The binder covered a largely helical surface of the SirA-like family protein from Photobacterium leiognathi, where leucines lay among basic side chains, along with an adjoining strand and loops.

Target sequence: MEILSLDLTTQRCPLALLLAKRACAKLLSEQQLELRISDSGARSDIPRYLLNHGYIIDTVVNDNTQLVMLVKKGHASTC

The binder was an antibody Fv, with its heavy chain (HC) and light chain (LC) each numbered sequentially.

Starting design: VH: QVQLVQSGAEVKKPGASVKVSCKASGYGFSLSEINWVRQAPGQGLEWMGRIYVLGTYTNYAQKVQGRVTMTADTSTSTAYMDLRSLRSDDTAVYYCARYVSGPNGIVEYVWGQGTTVTVSS VL: DIVMTQTPLSLSVTPGQPASISCKSSQSLVDSDGDNQLYWYLQKPGQPPQLLIYKASNRASGVPDRFSGSGSGTDFTLKISRVEAEDVGIYYCMQDYGAYSTFGQGTKVEIK

Folding the sequences together gives this model.
């Protein structure tokens, strides 16, 4: 399992979201993306976008200064 | 207003390595996605890979996987493509190209001037 | 890999006449946001490629309105309403769907 990284801690929405979208869309099924976010808007918008588009998120850090997530592509929805 | 200036032509022997540089001018290098594309003499364009400057995130074309490393140095606003174990069929012009998408969805793609790499015995 | 097939591979056009280039992909290029990840480039003689059309139908900055892109899914078209001498070169479509990008074979456009 290859883990890639993207550090968005200096970015704000809407640009932070655009960068996250593009990086996640380029993931292979055997890869994960470690995504680091600080901006309060981005910390709300990016997880919401990813979950709505079927990505699987595992939260590694969620404190006052940053959110760190491991993101991977999901499978088709299951009941 | 954004310009990409690439390093000069290289002549290499089979088995050697080459490292092509791509220096960006203008703002926002850290926000860049840098793509590398090559063109063999008389042939079409072949995508080699991309790097996201803000991380350790690369995608490499399967044909060159294992022989290529793409890196970036934000302090000098320069991207690099290192191709190892060169063969004669790696003879090509190598381009870097900067992809940027703004919040309004407008896409910019700016290309460097190209770097000729010749691999011959 | 997604295979991109361009037709024709060569096109000879009388100045002022229209030209049309087809690009077909081996799978849909529609992303999760509904955008077609299909791009058109022109490579003029002796120059690097330049972007003409992004996301199937949007003209890049500075591109004349005689260039238009259309299509969706797997079938895409670039049209030049009136070919001018400066339009000669090789036109490439490129898909940017997912992790790997691929180009079509190119279409050489010449003035006759």
């Amino acid at each position: 399992m290859e883990i890639l990284s993207l550090d968005l801690t200096t970015q704000r929405c809407p640009l932070a979201l655009l960068l996250a979208k593009r990086a996640c869309a380029k993931l292979l099924s055997e890869q994960q993306l470690e995504l680091r976010i600080s901006d309060s808007g981005a910390r709300s918008d990016i997880p919401r976008y990813l979950l709505n588009h079927g990505y699987i998120i595992d939260t590694v850090v969620n404190d006052n200064t940053q959110l760190v997530m491991l993101v991977k592509k999901g499978h088709a929805s299951t009941c | 207003q954004v310009q990409l200036v690439q390093s000069g032509a290289e002549v290499k022997k089979p088995g050697a390595s080459v490292k092509v540089s791509c220096k960006a001018s203008g703002y926002g290098f850290s926000l860049s996605e840098i793509n590398w594309v090559r063109q063999a003499p008389g042939q079409g364009l072949e995508w080699m890979g991309r790097i996201y400057v803000l991380g350790t995130y690369t995608n490499y074309a399967q044909k060159v996987q294992g022989r290529v490393t793409m890196t970036a140095d934000t302090s000098t606003s320069t991207a690099y493509m290192d191709l190892r174990s060169l063969r004669s069929d790696d003879t090509a012009v190598y381009y870097c190209a900067r992809y940027v998408s703004g919040p309004n969805g407008i896409v910019e793609y700016v290309w460097g001037q190209g770097t000729t790499v010749t691999v011959s015995s | 890999d997604i295979v991109m097939t361009q037709t024709p591979l060569s096109l000879s056009v009388t100045p002022g006449q229209p030209a049309s280039i087809s690009c077909k992909s081996s799978q849909s290029l529609v992303d999760s946001d509904g955008d077609n990840q299909l791009y058109w480039y022109l490579q003029k003689p002796g120059q690097p490629p330049q972007l003409l059309i992004y996301k199937a139908s949007n003209r890049a900055s500075g591109v004349p309105d005689r260039f238009s892109g259309s299509g969706s899914g797997t079938d895409f078209t670039l049209k030049i309403s009136r070919v001018e001498a400066e339009d000669v070169g090789i036109y490439y479509c490129m898909q940017d769907y997912g992790a790997y990008s691929t180009f079509g074979q190119g279409t050489k456009v010449e003035i006759k």

All structures and effects on binding described here were computed rather than measured, and may be mistaken. Each swap was made on the best design so far, called the working design.

## Design 1: HC E33

The first swap was E to Q at position 33 of HC, where the glutamate formed a salt bridge with target R22. Predicted affinity fell sharply, and the swap was dropped. No reliable pose emerged. Glutamine has nearly the same shape but no charge, so the pairing of charges probably mattered.

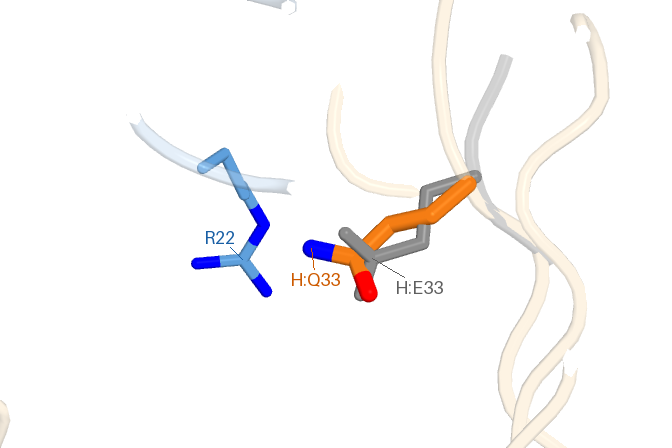
E to Q at HC position 33, overlaid on the earlier pose, with the old side chain gray, the new one orange and target R22 blue. Dashes in these pictures mark polar contacts in a single prediction; the description keeps to bonds found in a majority of the models.

## Design 2: HC Y52

In CDR-H2, HC Y52 rested against target R22 and A23. A swap of Y to D at position 52 underperformed badly in silico and was discarded. The complex could not be modelled with confidence. Aspartate's charge might suit the arginine, but it was probably too short and polar to replace the ring.

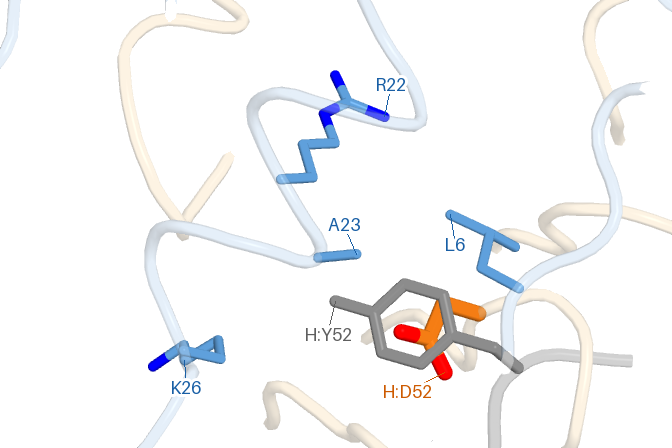
Y to D at HC position 52, with target L6, R22, A23 and K26.

## Design 3: HC Y57

Swapping Y to T at position 57 of HC replaced a tyrosine that lay against target L4, A23, L27 and L33 and hydrogen-bonded to the target backbone at A23, K26 and L27. This was predicted to impair binding greatly, so tyrosine stayed. The binder's placement became uncertain, presumably because threonine could neither cover the hydrophobic patch nor reach those backbone groups.

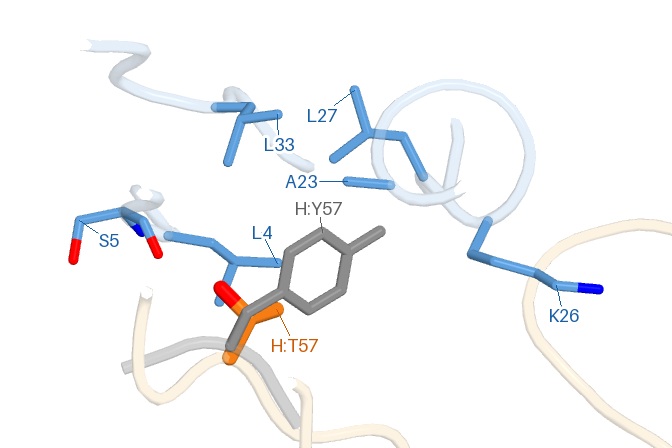
Y to T at HC position 57, overlaid on the earlier pose, near target L4, A23, K26, L27 and L33.

## Design 4: HC S101

The swap of S to E at position 101 of HC altered a CDR-H3 serine that only grazed target L15 and L18. Predicted affinity rose, and this became the working design. Glutamate brushed the same leucines and also target R22, while LC D33 gained contact with target K21. Attraction to the basic patch may explain the gain, although HC E101 formed no salt bridge.

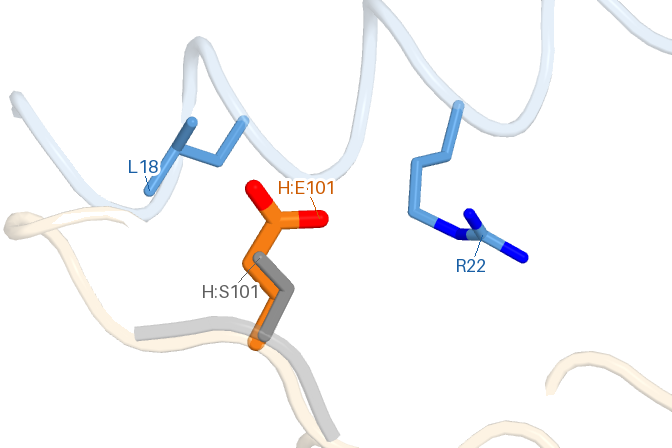
S to E at HC position 101, with target L18 and R22.

## Design 5: LC Y39

LC Y39, in CDR-L1, made only light contact with target R22. With Y to K at position 39, the design underperformed in silico and was set aside. Lysine put a positive charge beside target R22, making repulsion a likely cause. HC Y99 also lost a hydrogen bond to that arginine, and LC D33 its contact with target K21.

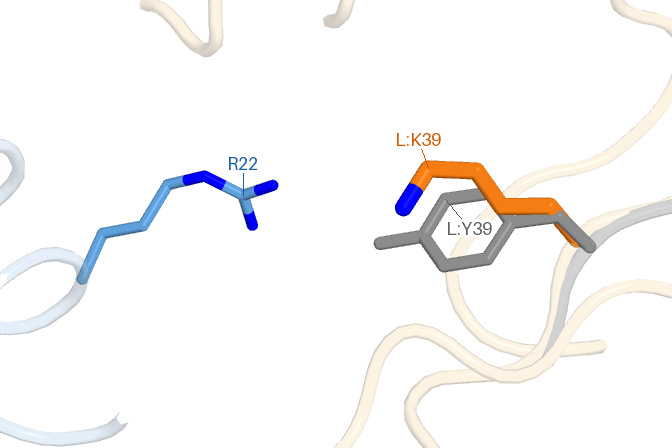
Y to K at LC position 39, with target R22.

## Design 6: LC A99

Next came A to L at position 99 of LC, where the CDR-L3 alanine sat against target L28. Predicted affinity fell steeply, and alanine was retained. There was no dependable pose to inspect, but the larger side chain may have lacked room.

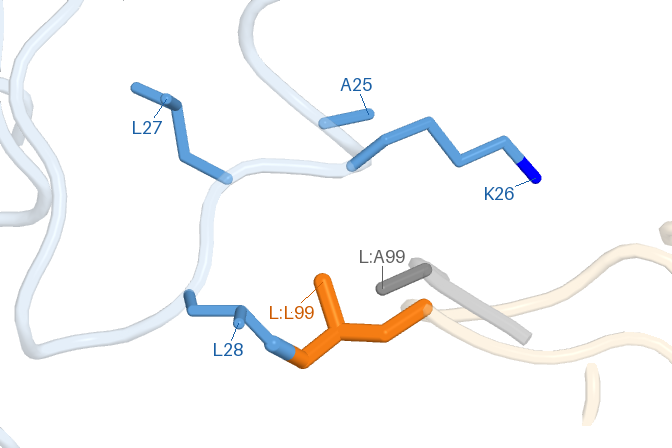
A to L at LC position 99, with target A25 through L28.

## Design 7: HC L31

In CDR-H1, HC L31 leaned on target L15. The swap of L to S at position 31 was predicted to improve binding and joined HC E101 in the working design. Serine only skimmed target Q11, L15 and L19. HC P103 gained packing against target L18, while LC D33 lost its contact with target K21. The loops may have settled differently, but these contacts did not clearly explain the gain.

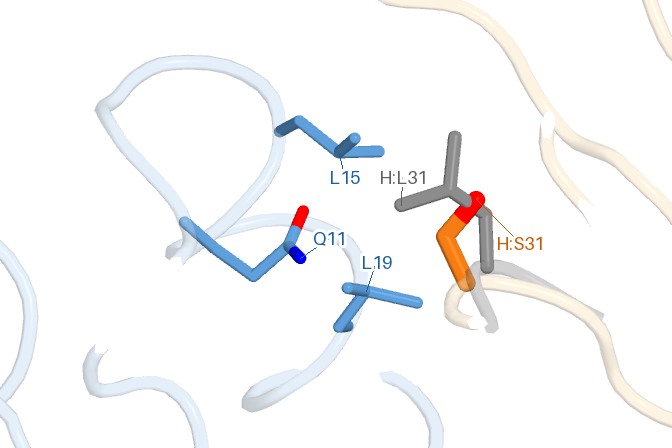
L to S at HC position 31, with target Q11, L15 and L19.

## Design 8: HC L54

This design carried L to D at position 54 of HC, where leucine touched target Q11 and shared a backbone hydrogen bond with target D7. Predicted affinity fell, so leucine stayed. Aspartate kept the backbone bond but lost the packing, and its charge may have been unwelcome near target D7. HC S31 gained a hydrogen bond to target Q11, but those from HC Y57 to target K26 and LC D33 to target H53 disappeared.

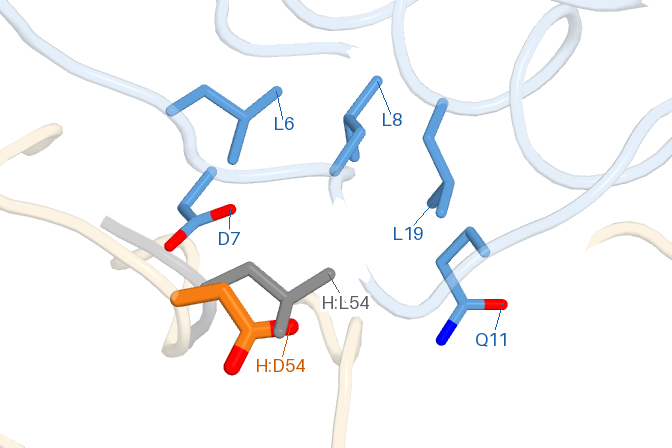
L to D at HC position 54, with target L6, D7, L8, Q11 and L19.

## Design 9: HC G55

HC G55 lay just within reach of target S5 and L6. Swapping G to N at position 55 was predicted to impair binding severely, and glycine was kept. No convincing pose resulted. The loop may need glycine's small size or backbone freedom to lie along the target strand.

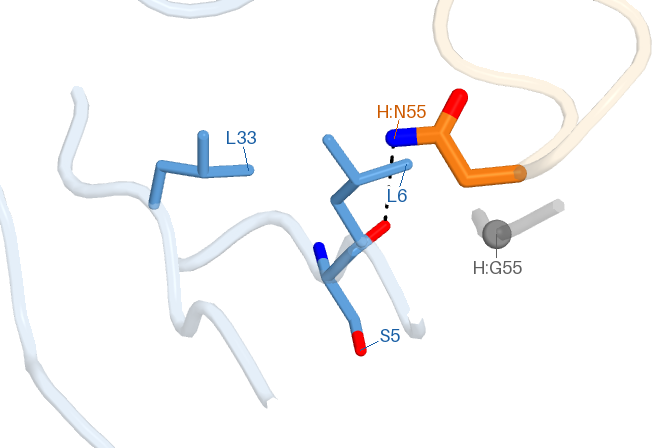
G to N at HC position 55, with target S5, L6 and L33.

## Design 10: HC G102

The swap of G to A at position 102 of HC added a methyl group where glycine brushed target L18. Predicted affinity was essentially unchanged, and the working design stood. Alanine touched that leucine just as lightly, suggesting that the methyl fitted but added little. HC E33 lost packing against target R22 at no evident cost.

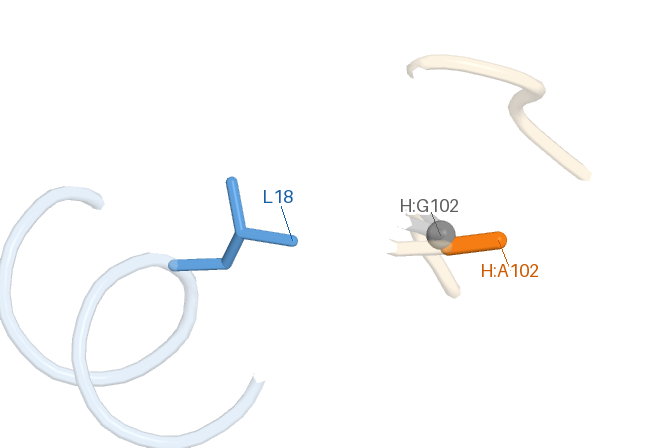
G to A at HC position 102, with target L18.

## Design 11: HC S31

HC S31 had only glancing contacts with target Q11, L15 and L19. The design with S to Y at position 31 underperformed in silico and was not kept. Tyrosine packed against both leucines, and LC S32 against target H53. However, HC T56 lost a hydrogen bond to target S5, and HC P103 its packing with target L18. The bulky ring may have displaced neighbouring loops.

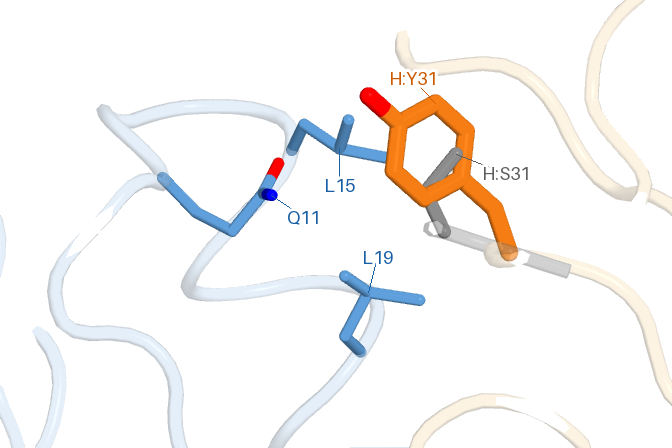
S to Y at HC position 31, with target Q11, L15 and L19.

## Design 12: HC T56

HC T56 hydrogen-bonded to target S5 through both backbone and side chain. After a swap of T to Y at position 56, predicted affinity fell a long way, so threonine remained. Tyrosine found no lasting contact, and the backbone bond between HC L54 and target D7 vanished. Some contacts formed elsewhere, but apparently could not offset the disrupted pairing with the strand.

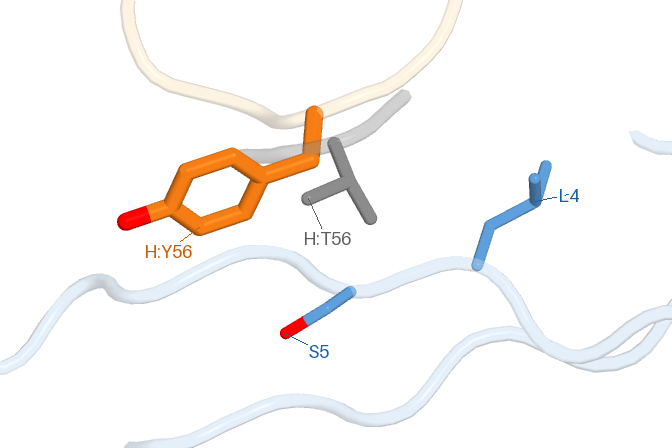
T to Y at HC position 56, with target L4 and S5.

## Design 13: LC D96

Swapping D to W at position 96 of LC replaced an aspartate that formed salt bridges with target R22 and K26. The design heavily underperformed in silico and was dropped. Its pose was unresolved. Lost charge, added bulk or both could have been responsible.

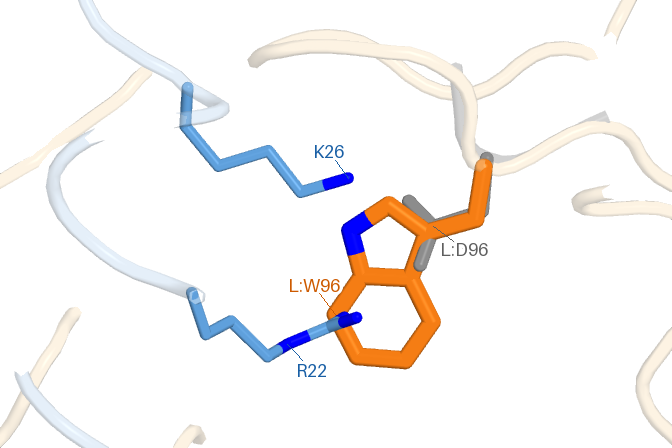
D to W at LC position 96, overlaid on the earlier pose, with target R22 and K26.

## Design 14: HC Y52

The swap of Y to F at position 52 of HC removed the hydroxyl from the ring lying on target R22 and A23. This outperformed the working design in silico and replaced it. Phenylalanine kept both contacts and added target K26, though HC E33 lost packing with target R22, and HC P103 with target L18. Together with the aspartate result, this suggested that the site favored a nonpolar ring against the hydrocarbon stems of the basic residues.

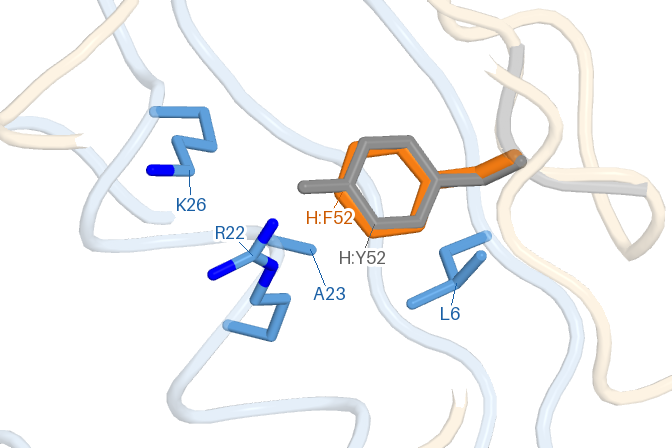
Y to F at HC position 52, with target L6, R22, A23 and K26.

## Design 15: HC S31

Here the swap was S to I at position 31 of HC, where serine grazed target Q11, L15 and L19. Predicted affinity held about level, and serine stayed. Isoleucine packed against both leucines without evident benefit. Why it matched serine when leucine had not was unclear from the contacts.

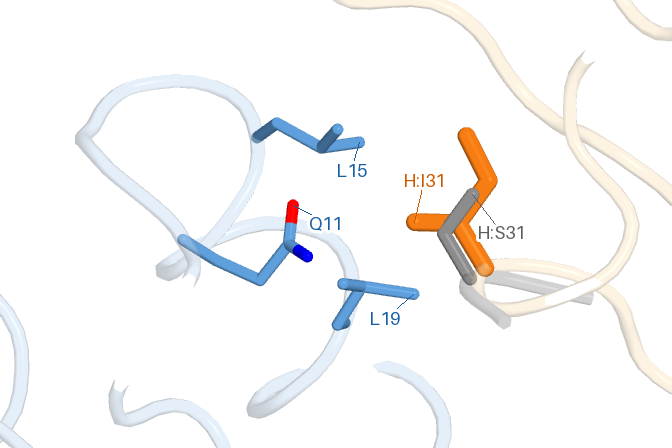
S to I at HC position 31, with target Q11, L15 and L19.

## Design 16: HC G55

With G to T at position 55 of HC, a branched residue replaced the glycine that skimmed target S5 and L6. The swap was predicted to impair binding greatly and was discarded. Threonine pressed against target L6, but the backbone bonds from HC L54 to target D7 and HC T56 to target S5 were lost. As with asparagine, a side chain here probably interfered with strand pairing.

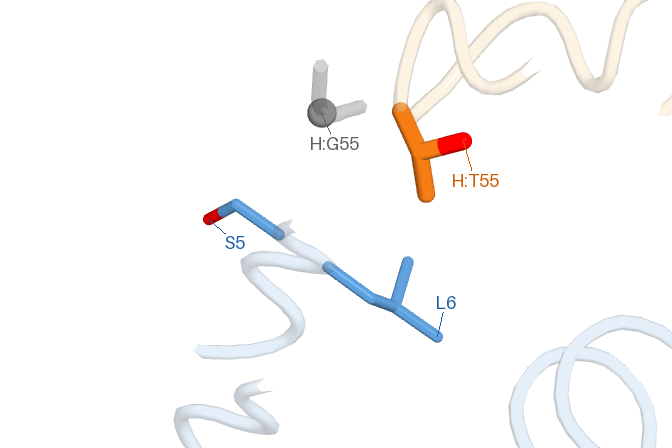
G to T at HC position 55, with target S5 and L6.

## What the predictions favored

Design 14 was the best overall and far outperformed the start in silico, with a confidently modelled interface. It carried three HC swaps: L to S at position 31, Y to F at position 52 and S to E at position 101.

Final design: VH: QVQLVQSGAEVKKPGASVKVSCKASGYGFSSSEINWVRQAPGQGLEWMGRIFVLGTYTNYAQKVQGRVTMTADTSTSTAYMDLRSLRSDDTAVYYCARYVEGPNGIVEYVWGQGTTVTVSS VL: DIVMTQTPLSLSVTPGQPASISCKSSQSLVDSDGDNQLYWYLQKPGQPPQLLIYKASNRASGVPDRFSGSGSGTDFTLKISRVEAEDVGIYYCMQDYGAYSTFGQGTKVEIK

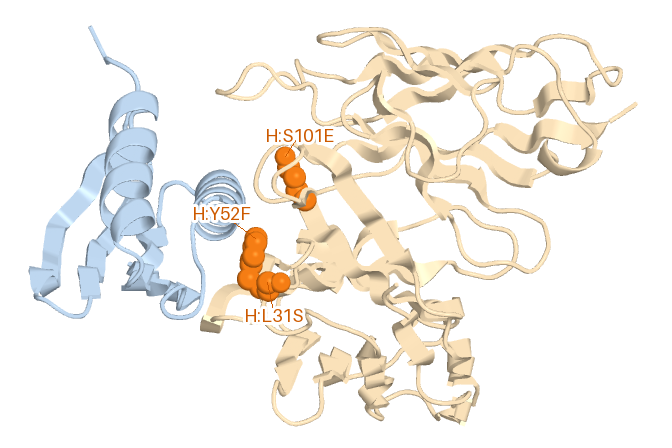
The whole final complex, with the target pale blue, the binder pale orange and side chains that differ from the start as orange spheres.

The predictions favored acidic side chains around target R22 and K26, with salt bridges from HC E33 and LC D96 and with HC E101 nearby. They also favored aromatic rings at HC 52 and 57: phenylalanine against the helix, and tyrosine where packing combined with hydrogen bonds to the target backbone. Along the target strand, HC L54, G55 and T56 best preserved the backbone pairing. Alanine suited LC 99, while serine or isoleucine suited HC 31, where extra packing brought no predicted gain.

The changes to avoid were removing those acids or rings, adding positive charge beside target R22 or negative charge beside target D7, replacing HC G55, and introducing tyrosine at HC 31 or 56 or leucine at LC 99.